Scientist: The target is a DUF1830 domain-containing protein from Cyanobacteriota: MLCCYVNGTSKMLMARIANIPDWRFERVIFPEERLLFEAPPHAKLEIHRNTEMGTILSDSIPCRYLRVSKISDSNRVVLSSKIA

The starting antibody Fv, with its heavy (H:) and light (L:) chains each numbered sequentially, is: VH: EVQLVESGGGLVQPGGSLRLSCAASGLTFSSHIERWVRQAPGKGLEWVSLITILEGLSYADSVKGRFIISRHNSKNILYLQMNSLRAEDTAVYFCARHDFHDTSEVWGQGTAVTVSA VL: DIQLTQSPSFLSASVGDRVTITCRASQGIDNDVAWYQQKPGRAPKLLIYADSSLASGVPSRFSGSGSGTVFTLTISSLQPEDFATYYCQQELVFPATFGQGTKLEIK

Here is the predicted structure of the unmutated complex.
Amino acid sequence: MLCCYVNGTSKMLMARIANIPDWRFERVIFPEERLLFEAPPHAKLEIHRNTEMGTILSDSIPCRYLRVSKISDSNRVVLSSKIA
Amino acid sequence: EVQLVESGGGLVQPGGSLRLSCAASGLTFSSHIERWVRQAPGKGLEWVSLITILEGLSYADSVKGRFIISRHNSKNILYLQMNSLRAEDTAVYFCARHDFHDTSEVWGQGTAVTVSA
Amino acid sequence: DIQLTQSPSFLSASVGDRVTITCRASQGIDNDVAWYQQKPGRAPKLLIYADSSLASGVPSRFSGSGSGTVFTLTISSLQPEDFATYYCQQELVFPATFGQGTKLEIK
């Protein structure tokens, strides 16, 4: 399924899918970027934030809640050309 | 602390309409989803509708085409527009919010809807 | 749609008993089961999410387990305040569904 995540923060974030066998996905998302990606229904998107003490997990979102419902009517742009 | 308060329930005739509201207070506006769940008198819980983080909409088959979930993000109000009401829609309607930042879930107290001639 | 069937529908037990409630899904749902407690006249309360993760503030006597199509909620030592109706829920496949409920009465 086609999904989207928006980094609404002023910080760089790292998005990762780690809960699906053979489905490795990891991307950096700059402030205000939109990440468009494919994920299976059981996937969870981890959002990691860098701190001076290291990287911390800030969100874990089931990808089914990030599904793009009408992609043909969306003016969203893929902000990353890389696909896992 | 997040609190949810439903309103807009009441008595309505079959074929009528009602709009339920769910006002949230104490919010952090982050990654969250919101649901409507109903419970008929003496019966179990029935999932009614959900709005996703990206405002994707989902409905139970029993209400599809008659109910419309929506939300006003800046006012932190969730709505359920209920049209073409039937006797089987008689229930207490709860709103619920799940926040993925801290994995918390909050429910309102419910608002009663009675559909009767 | 995924149907969730709970057993038993009604259970009577004494304080201190170990209680197990079963939820069976009509098709495989990974570890994506939630358990709710509801007392009369009150909103549901989340107990267990993601099959076995305990919600904040929930006593450790509650536990969840299972996978695939069969899931259980266990109360290891029943307390008077555990009188309630219990529901399983899935939200992996839309529309989400609840089990029919299990009413637990304390003798």

Colleague: All structures and effects here are computed predictions, not experimental measurements.

Scientist: The first step pairs H:F100->I with L:D32->W. What do the old residues touch?

Colleague: H:F100, in CDR-H3, rests against the target's I61, P62 and Y65, while L:D32, in CDR-L1, forms a salt bridge with its R64. The pair is predicted to destabilize the complex severely, leaving no reliable pose. Losing the aromatic ring or the charge pairing could be responsible.

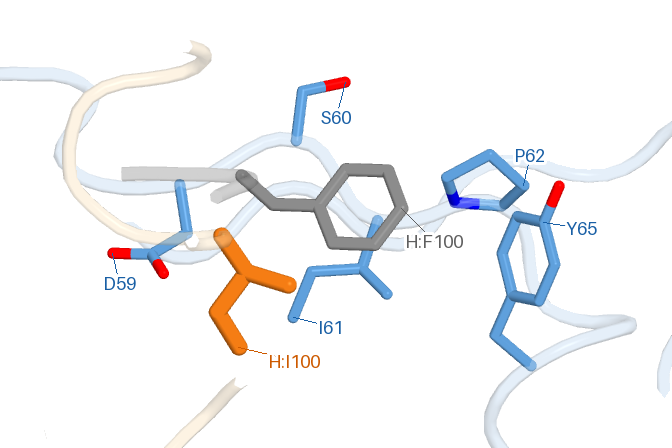
H:F100->I near target D59, S60, I61, P62 and Y65, with the old side chain gray, the new one orange and the target blue. The close-ups each come from a single predicted structure, whose polar contacts are dashed; only those that persist from model to model count as bonds in the text.

Scientist: What about H:H101->P with L:F94->Y?

Colleague: H:H101 hydrogen-bonds to target D59 and the backbone of S58, and L:F94, in CDR-L3, leans on Y65. This variant scores far below the starting design, and its placement is uncertain. Proline cannot donate hydrogen bonds, which may matter, but the tyrosine's effect cannot be separated out.

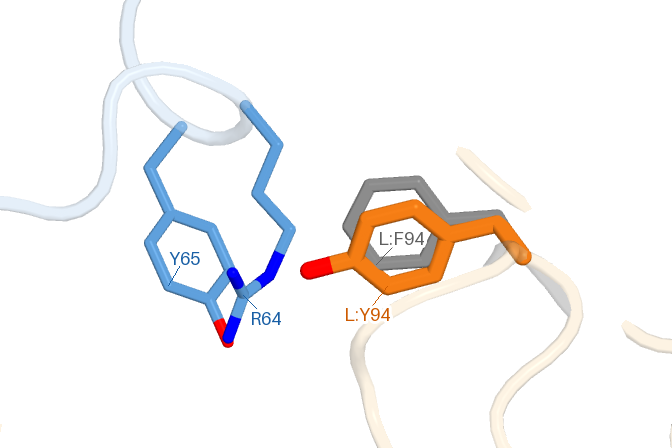
L:F94->Y beside target R64 and Y65.

Scientist: And H:D99->E with L:L92->Y?

Colleague: H:D99 has no lasting target contact, while L:L92 sits against target H42 and R64. The result is a poorer predicted binder with no dependable pose. Tyrosine might crowd that spot, or the longer acid might disturb CDR-H3.

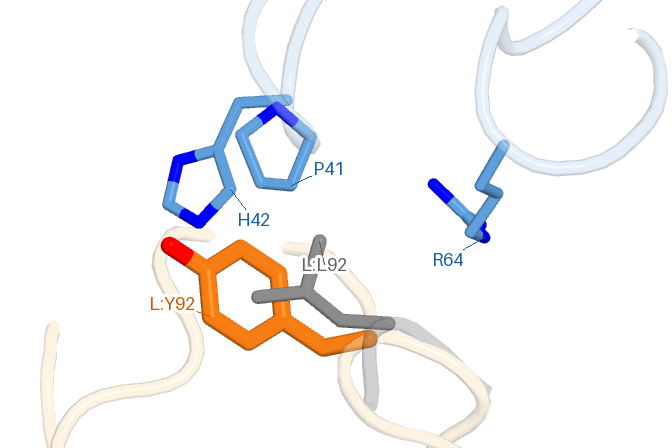
L:L92->Y near target P41, H42 and R64.

Scientist: Next come H:I53->V and H:L54->N, in CDR-H2.

Colleague: Both old side chains touch target L66, with H:I53 also reaching I61 and H:L54 reaching C4. The modelled interface improves, and this becomes the incumbent.

The pose shifts. H:V53 keeps the L66 contact and makes a backbone hydrogen bond with Y65, while H:N54 bonds to the backbone of C4, L66 and S69. H:T52, H:G56 and H:L57 gain bonds to R67. This network probably outweighs the packing lost at H:F100 and H:L94's position in the light chain, L:F94, though neither mutation can be credited alone.

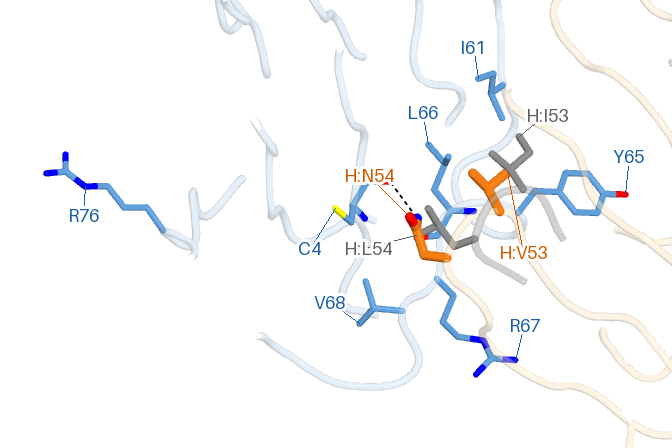
H:I53->V and H:L54->N among target C4, I61, Y65, L66, R67 and V68.

Scientist: How does H:S58->N do on that background?

Colleague: H:S58 hydrogen-bonds to target R67. The mutation is predicted to be harmful. Asparagine finds no steady partner, and the bonds from H:T52 to R67 and H:N54 to S69 disappear. The short hydroxyl seems to help seat the loop.

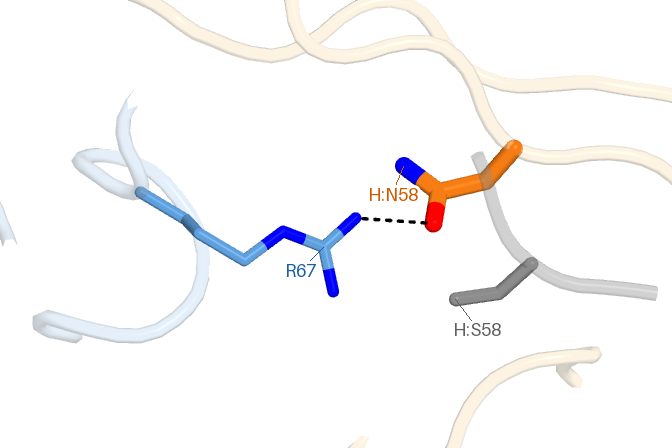
H:S58->N beside target R67.

Scientist: Suppose it is H:S58->G instead, together with H:F100->Y?

Colleague: The serine has that R67 bond, and the phenylalanine now touches target I61 and Y65. This scores below the incumbent. Tyrosine keeps the ring's contacts and adds L66, but glycine holds on to nothing. As with asparagine, the missing R67 bond is a plausible cause, although tyrosine may contribute.

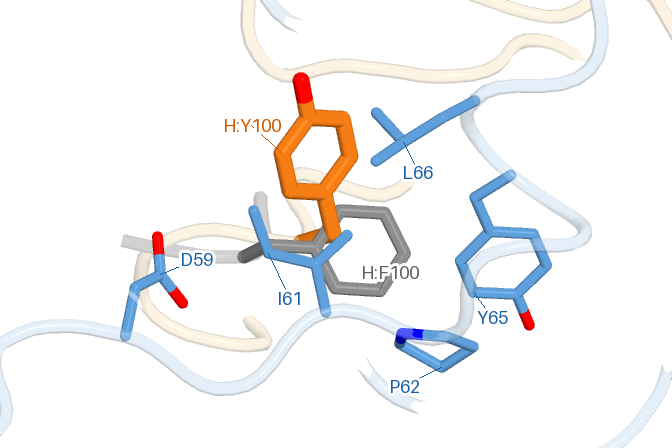
H:F100->Y near target D59, I61, P62, Y65 and L66.

Scientist: What happens with H:S31->N, H:G56->T and L:N31->E?

Colleague: H:S31, in CDR-H1, only grazes target Y5 and I61. H:G56 has a backbone bond with R67, and L:N31 brushes K44. Together the mutations are predicted to stabilize the complex, and all are carried forward.

H:N31 hydrogen-bonds to Y5 and D59 and nestles against them and I61. H:T56 still bonds to the R67 backbone, H:T52 switches from R67 to the Y65 backbone, and L:E31 just skims H42. The longer reach of the amide at H:31 is a likely contributor, but it is not isolated.

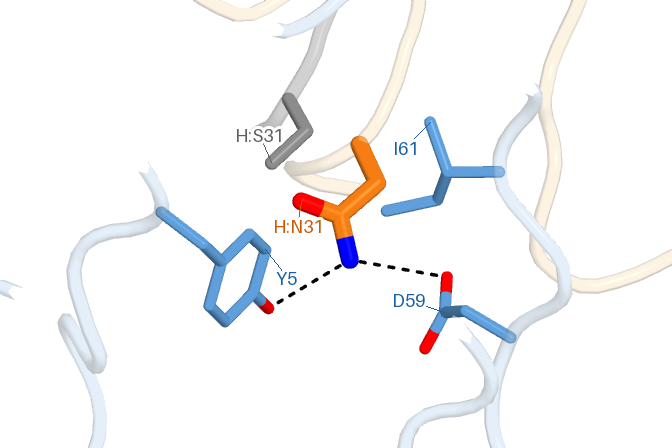
H:S31->N near target Y5, D59 and I61.

Scientist: What does L:A96->P do?

Colleague: L:A96, in CDR-L3, makes no consistent contact with the target. The modelled interface deteriorates sharply. Proline hardly reaches Y65, but the pose moves, and H:N31 loses its bonds to Y5 and D59. New contacts with V6 and T9 apparently do not compensate. Proline's rigid backbone may reshape the loop and so tilt the antibody.

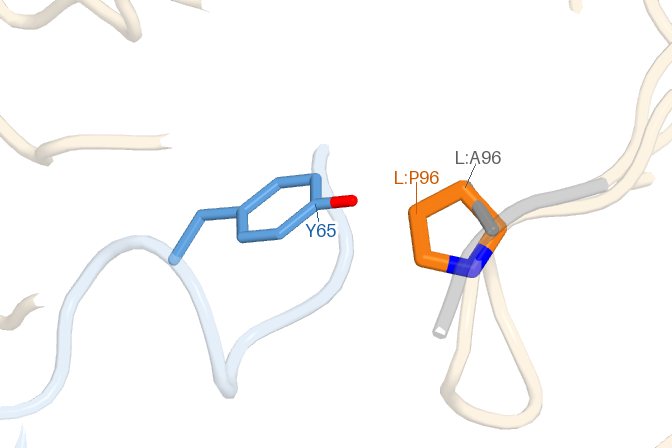
L:A96->P beside target Y65.

Scientist: And H:F29->R?

Colleague: That CDR-H1 phenylalanine has no stable target contact. The swap is predicted to be harmless but brings no clear gain, so the incumbent stays. Arginine does not engage the target either, which probably explains the indifference.

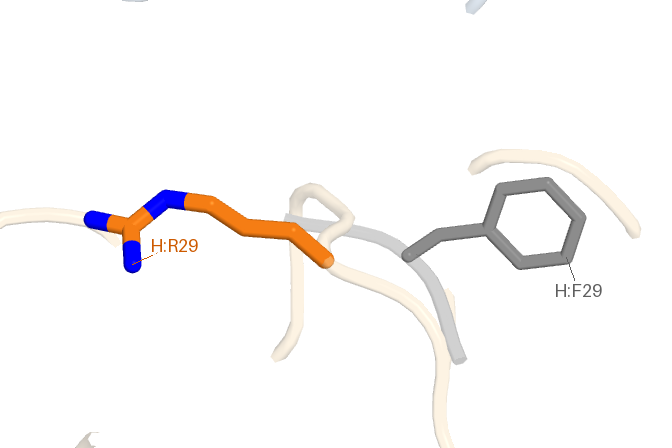
H:F29->R, with no target residue close enough to draw.

Scientist: How about L:F94->L?

Colleague: In the incumbent, L:F94 lies against target Y65. The variant scores about level and is not adopted. Leucine gives up that contact, and H:T52 loses its bond to the Y65 backbone, so these interactions appear dispensable here.

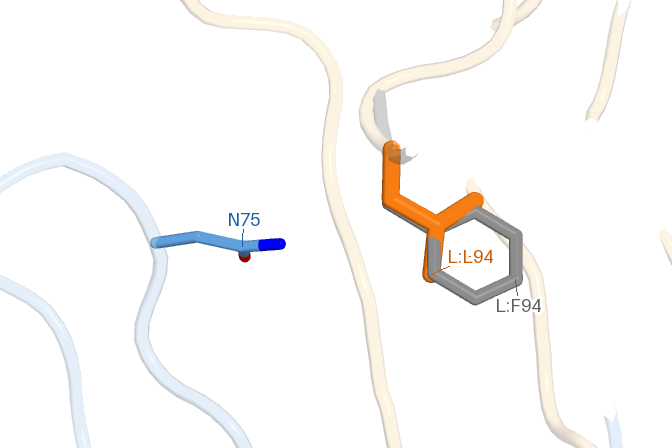
L:F94->L with target N75.

Scientist: L:E91->D keeps the charge and shortens the side chain. How does it fare?

Colleague: L:E91, in CDR-L3, hydrogen-bonds to target Y65, lies against it, and bonds to R64 through its own backbone. Shortening it gives a poorer predicted binder. Aspartate keeps those bonds and even adds a salt bridge with R64, but the packing on Y65 goes, as does H:T52's bond to that residue's backbone. Glutamate's extra methylene may be worth more than the added charge pair.

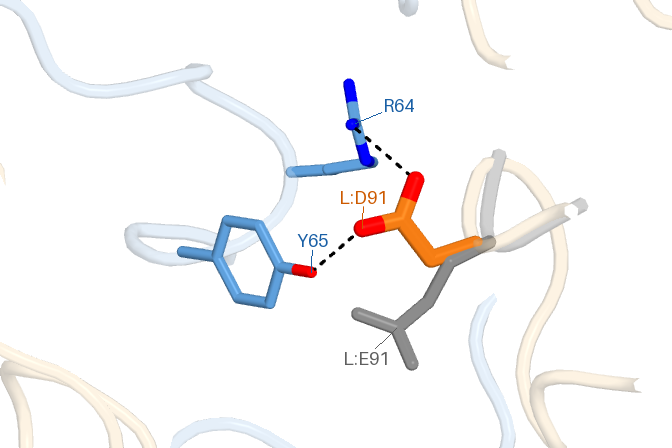
L:E91->D beside target R64 and Y65.

Scientist: What about H:N54->D, which is nearly the same shape?

Colleague: H:N54 bonds to the backbone of target C4 and L66 and touches L66. The mutation is predicted to destabilize the complex greatly, and no trustworthy pose emerges. An amide can donate hydrogen bonds to backbone carbonyls, whereas a carboxylate cannot and would probably be repelled by them.

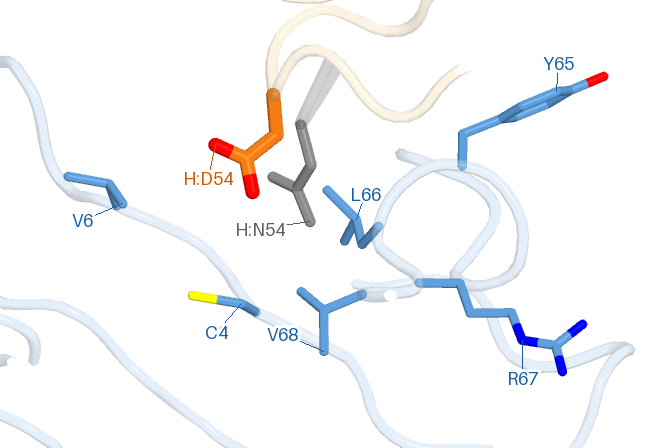
H:N54->D near target C4, V6, Y65, L66, R67 and V68.

Scientist: Then take H:N54->M with L:E31->N and L:E91->Q.

Colleague: H:N54 has those backbone bonds, L:E31 skims target H42, and L:E91 engages R64 and Y65. The combination scores far below the incumbent and has no settled pose. Methionine lacks a side-chain donor, and the light chain loses negative charge near R64. Either could contribute.

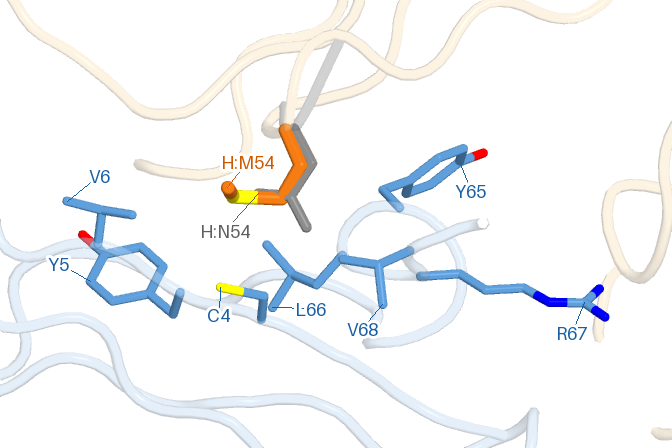
H:N54->M near target C4, Y5, V6, Y65, L66, R67 and V68.

Scientist: What does L:L92->I do?

Colleague: The leucine now contacts target P41 and H42. This mutation is predicted to be helpful and joins the incumbent. Isoleucine lies against R64 instead. L:E31 takes over the R64 salt bridge from L:D32, and L:D51, in CDR-L2, forms one with K44, although H:N54 loses its bond to C4. Branching nearer the backbone may let the light chain settle where its acids meet these basic residues.

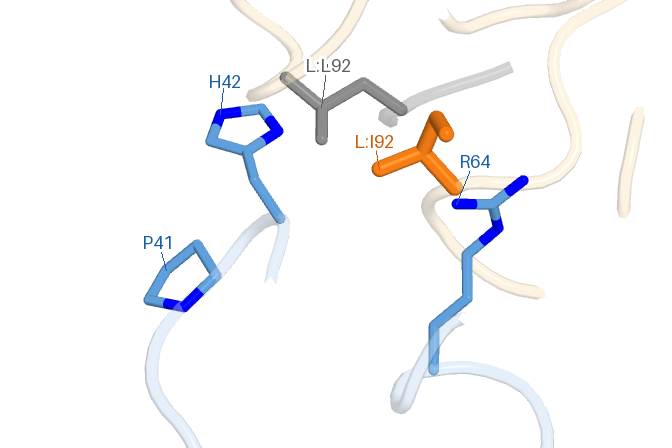
L:L92->I near target P41, H42 and R64.

Scientist: How about H:N31->S, H:N54->L and H:T56->V together?

Colleague: H:N31 bonds to target Y5 and D59, H:N54 to the backbone of L66 and R67, and H:T56 to the backbone of R67. The modelled interface deteriorates. Serine keeps D59 but loses Y5. Leucine touches C4, L66, R67 and V68, and valine touches S69, but neither retains the hydrogen bonds. Nonpolar contact seems a poor substitute along this backbone, though the serine may share the blame.

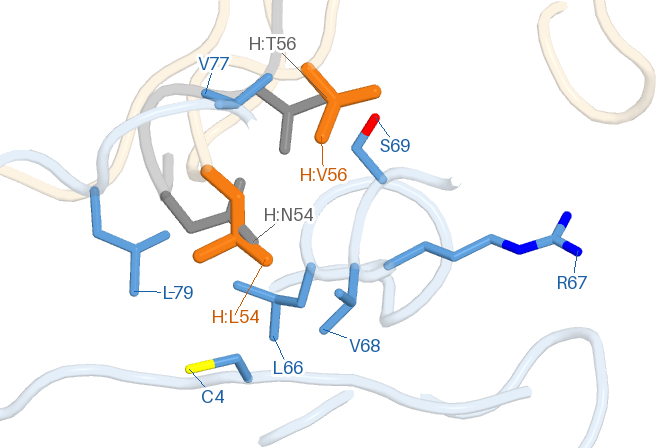
H:N54->L and H:T56->V near target C4, L66, R67, V68 and S69.

Scientist: And H:T103->D?

Colleague: H:T103, in CDR-H3, has no persistent target contact. The variant is a better predicted binder and becomes the incumbent. Aspartate only brushes target S60, so the contacts do not explain the gain.

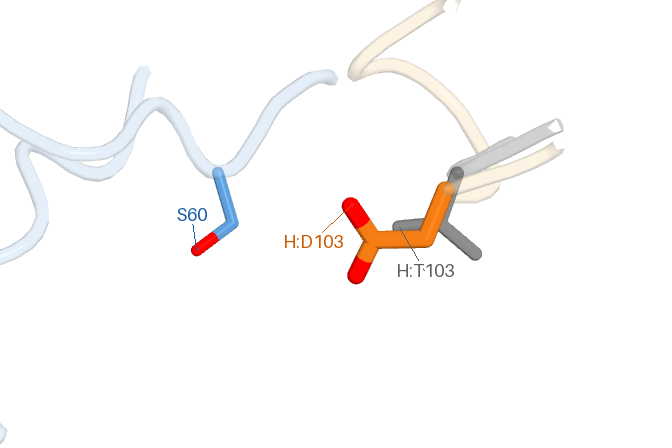
H:T103->D beside target S60.

Scientist: Which design is best overall?

Colleague: That one, which scores far above the start and has a confidently modelled interface. It carries H:S31->N, H:I53->V, H:L54->N, H:G56->T, H:T103->D, L:N31->E and L:L92->I: VH: EVQLVESGGGLVQPGGSLRLSCAASGLTFSNHIERWVRQAPGKGLEWVSLITVNETLSYADSVKGRFIISRHNSKNILYLQMNSLRAEDTAVYFCARHDFHDDSEVWGQGTAVTVSA VL: DIQLTQSPSFLSASVGDRVTITCRASQGIDEDVAWYQQKPGRAPKLLIYADSSLASGVPSRFSGSGSGTVFTLTISSLQPEDFATYYCQQEIVFPATFGQGTKLEIK

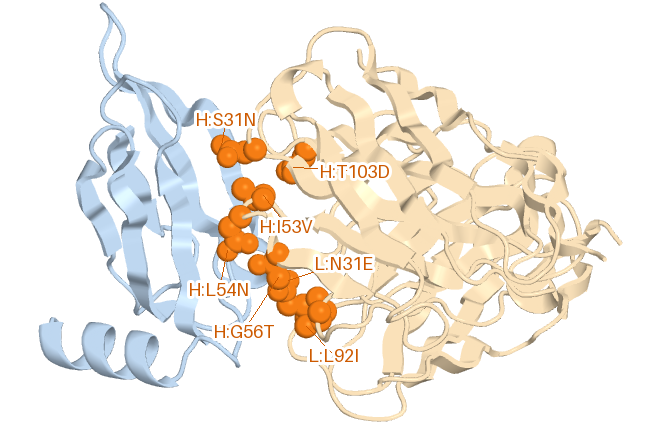
The final complex, with the target pale blue, the binder pale orange and side chains that differ from the start as orange spheres.

Scientist: So what does this target want from a binder?

Colleague: The predictions favor surrounding target Y65, using H:I33, H:L50, H:T52, H:F100 and a full-length glutamate at L:91. L:F94 touches it too, but leucine does about as well there.

Along the target's backbone from Y65 to R67, they favor neutral hydrogen-bond donors, especially asparagine at H:54. Serine at H:58 is worth keeping, and H:V53 and H:T56 belong to favorable combinations. So does asparagine at H:31, which meets Y5 and D59, while H:H101 holds S58 and D59.

On the light chain, the predictions favor isoleucine at L:92, with acids at L:31 and L:51 facing target R64 and K44. Aspartate at H:103 helps for unclear reasons.

They disfavor aspartate at H:54 or L:91, asparagine at H:58 and proline at L:96. Nonpolar residues at H:54, glycine at H:58, isoleucine at H:100, proline at H:101 and large aromatics at L:32 or L:92 also warrant caution, though that evidence comes only from combined mutations.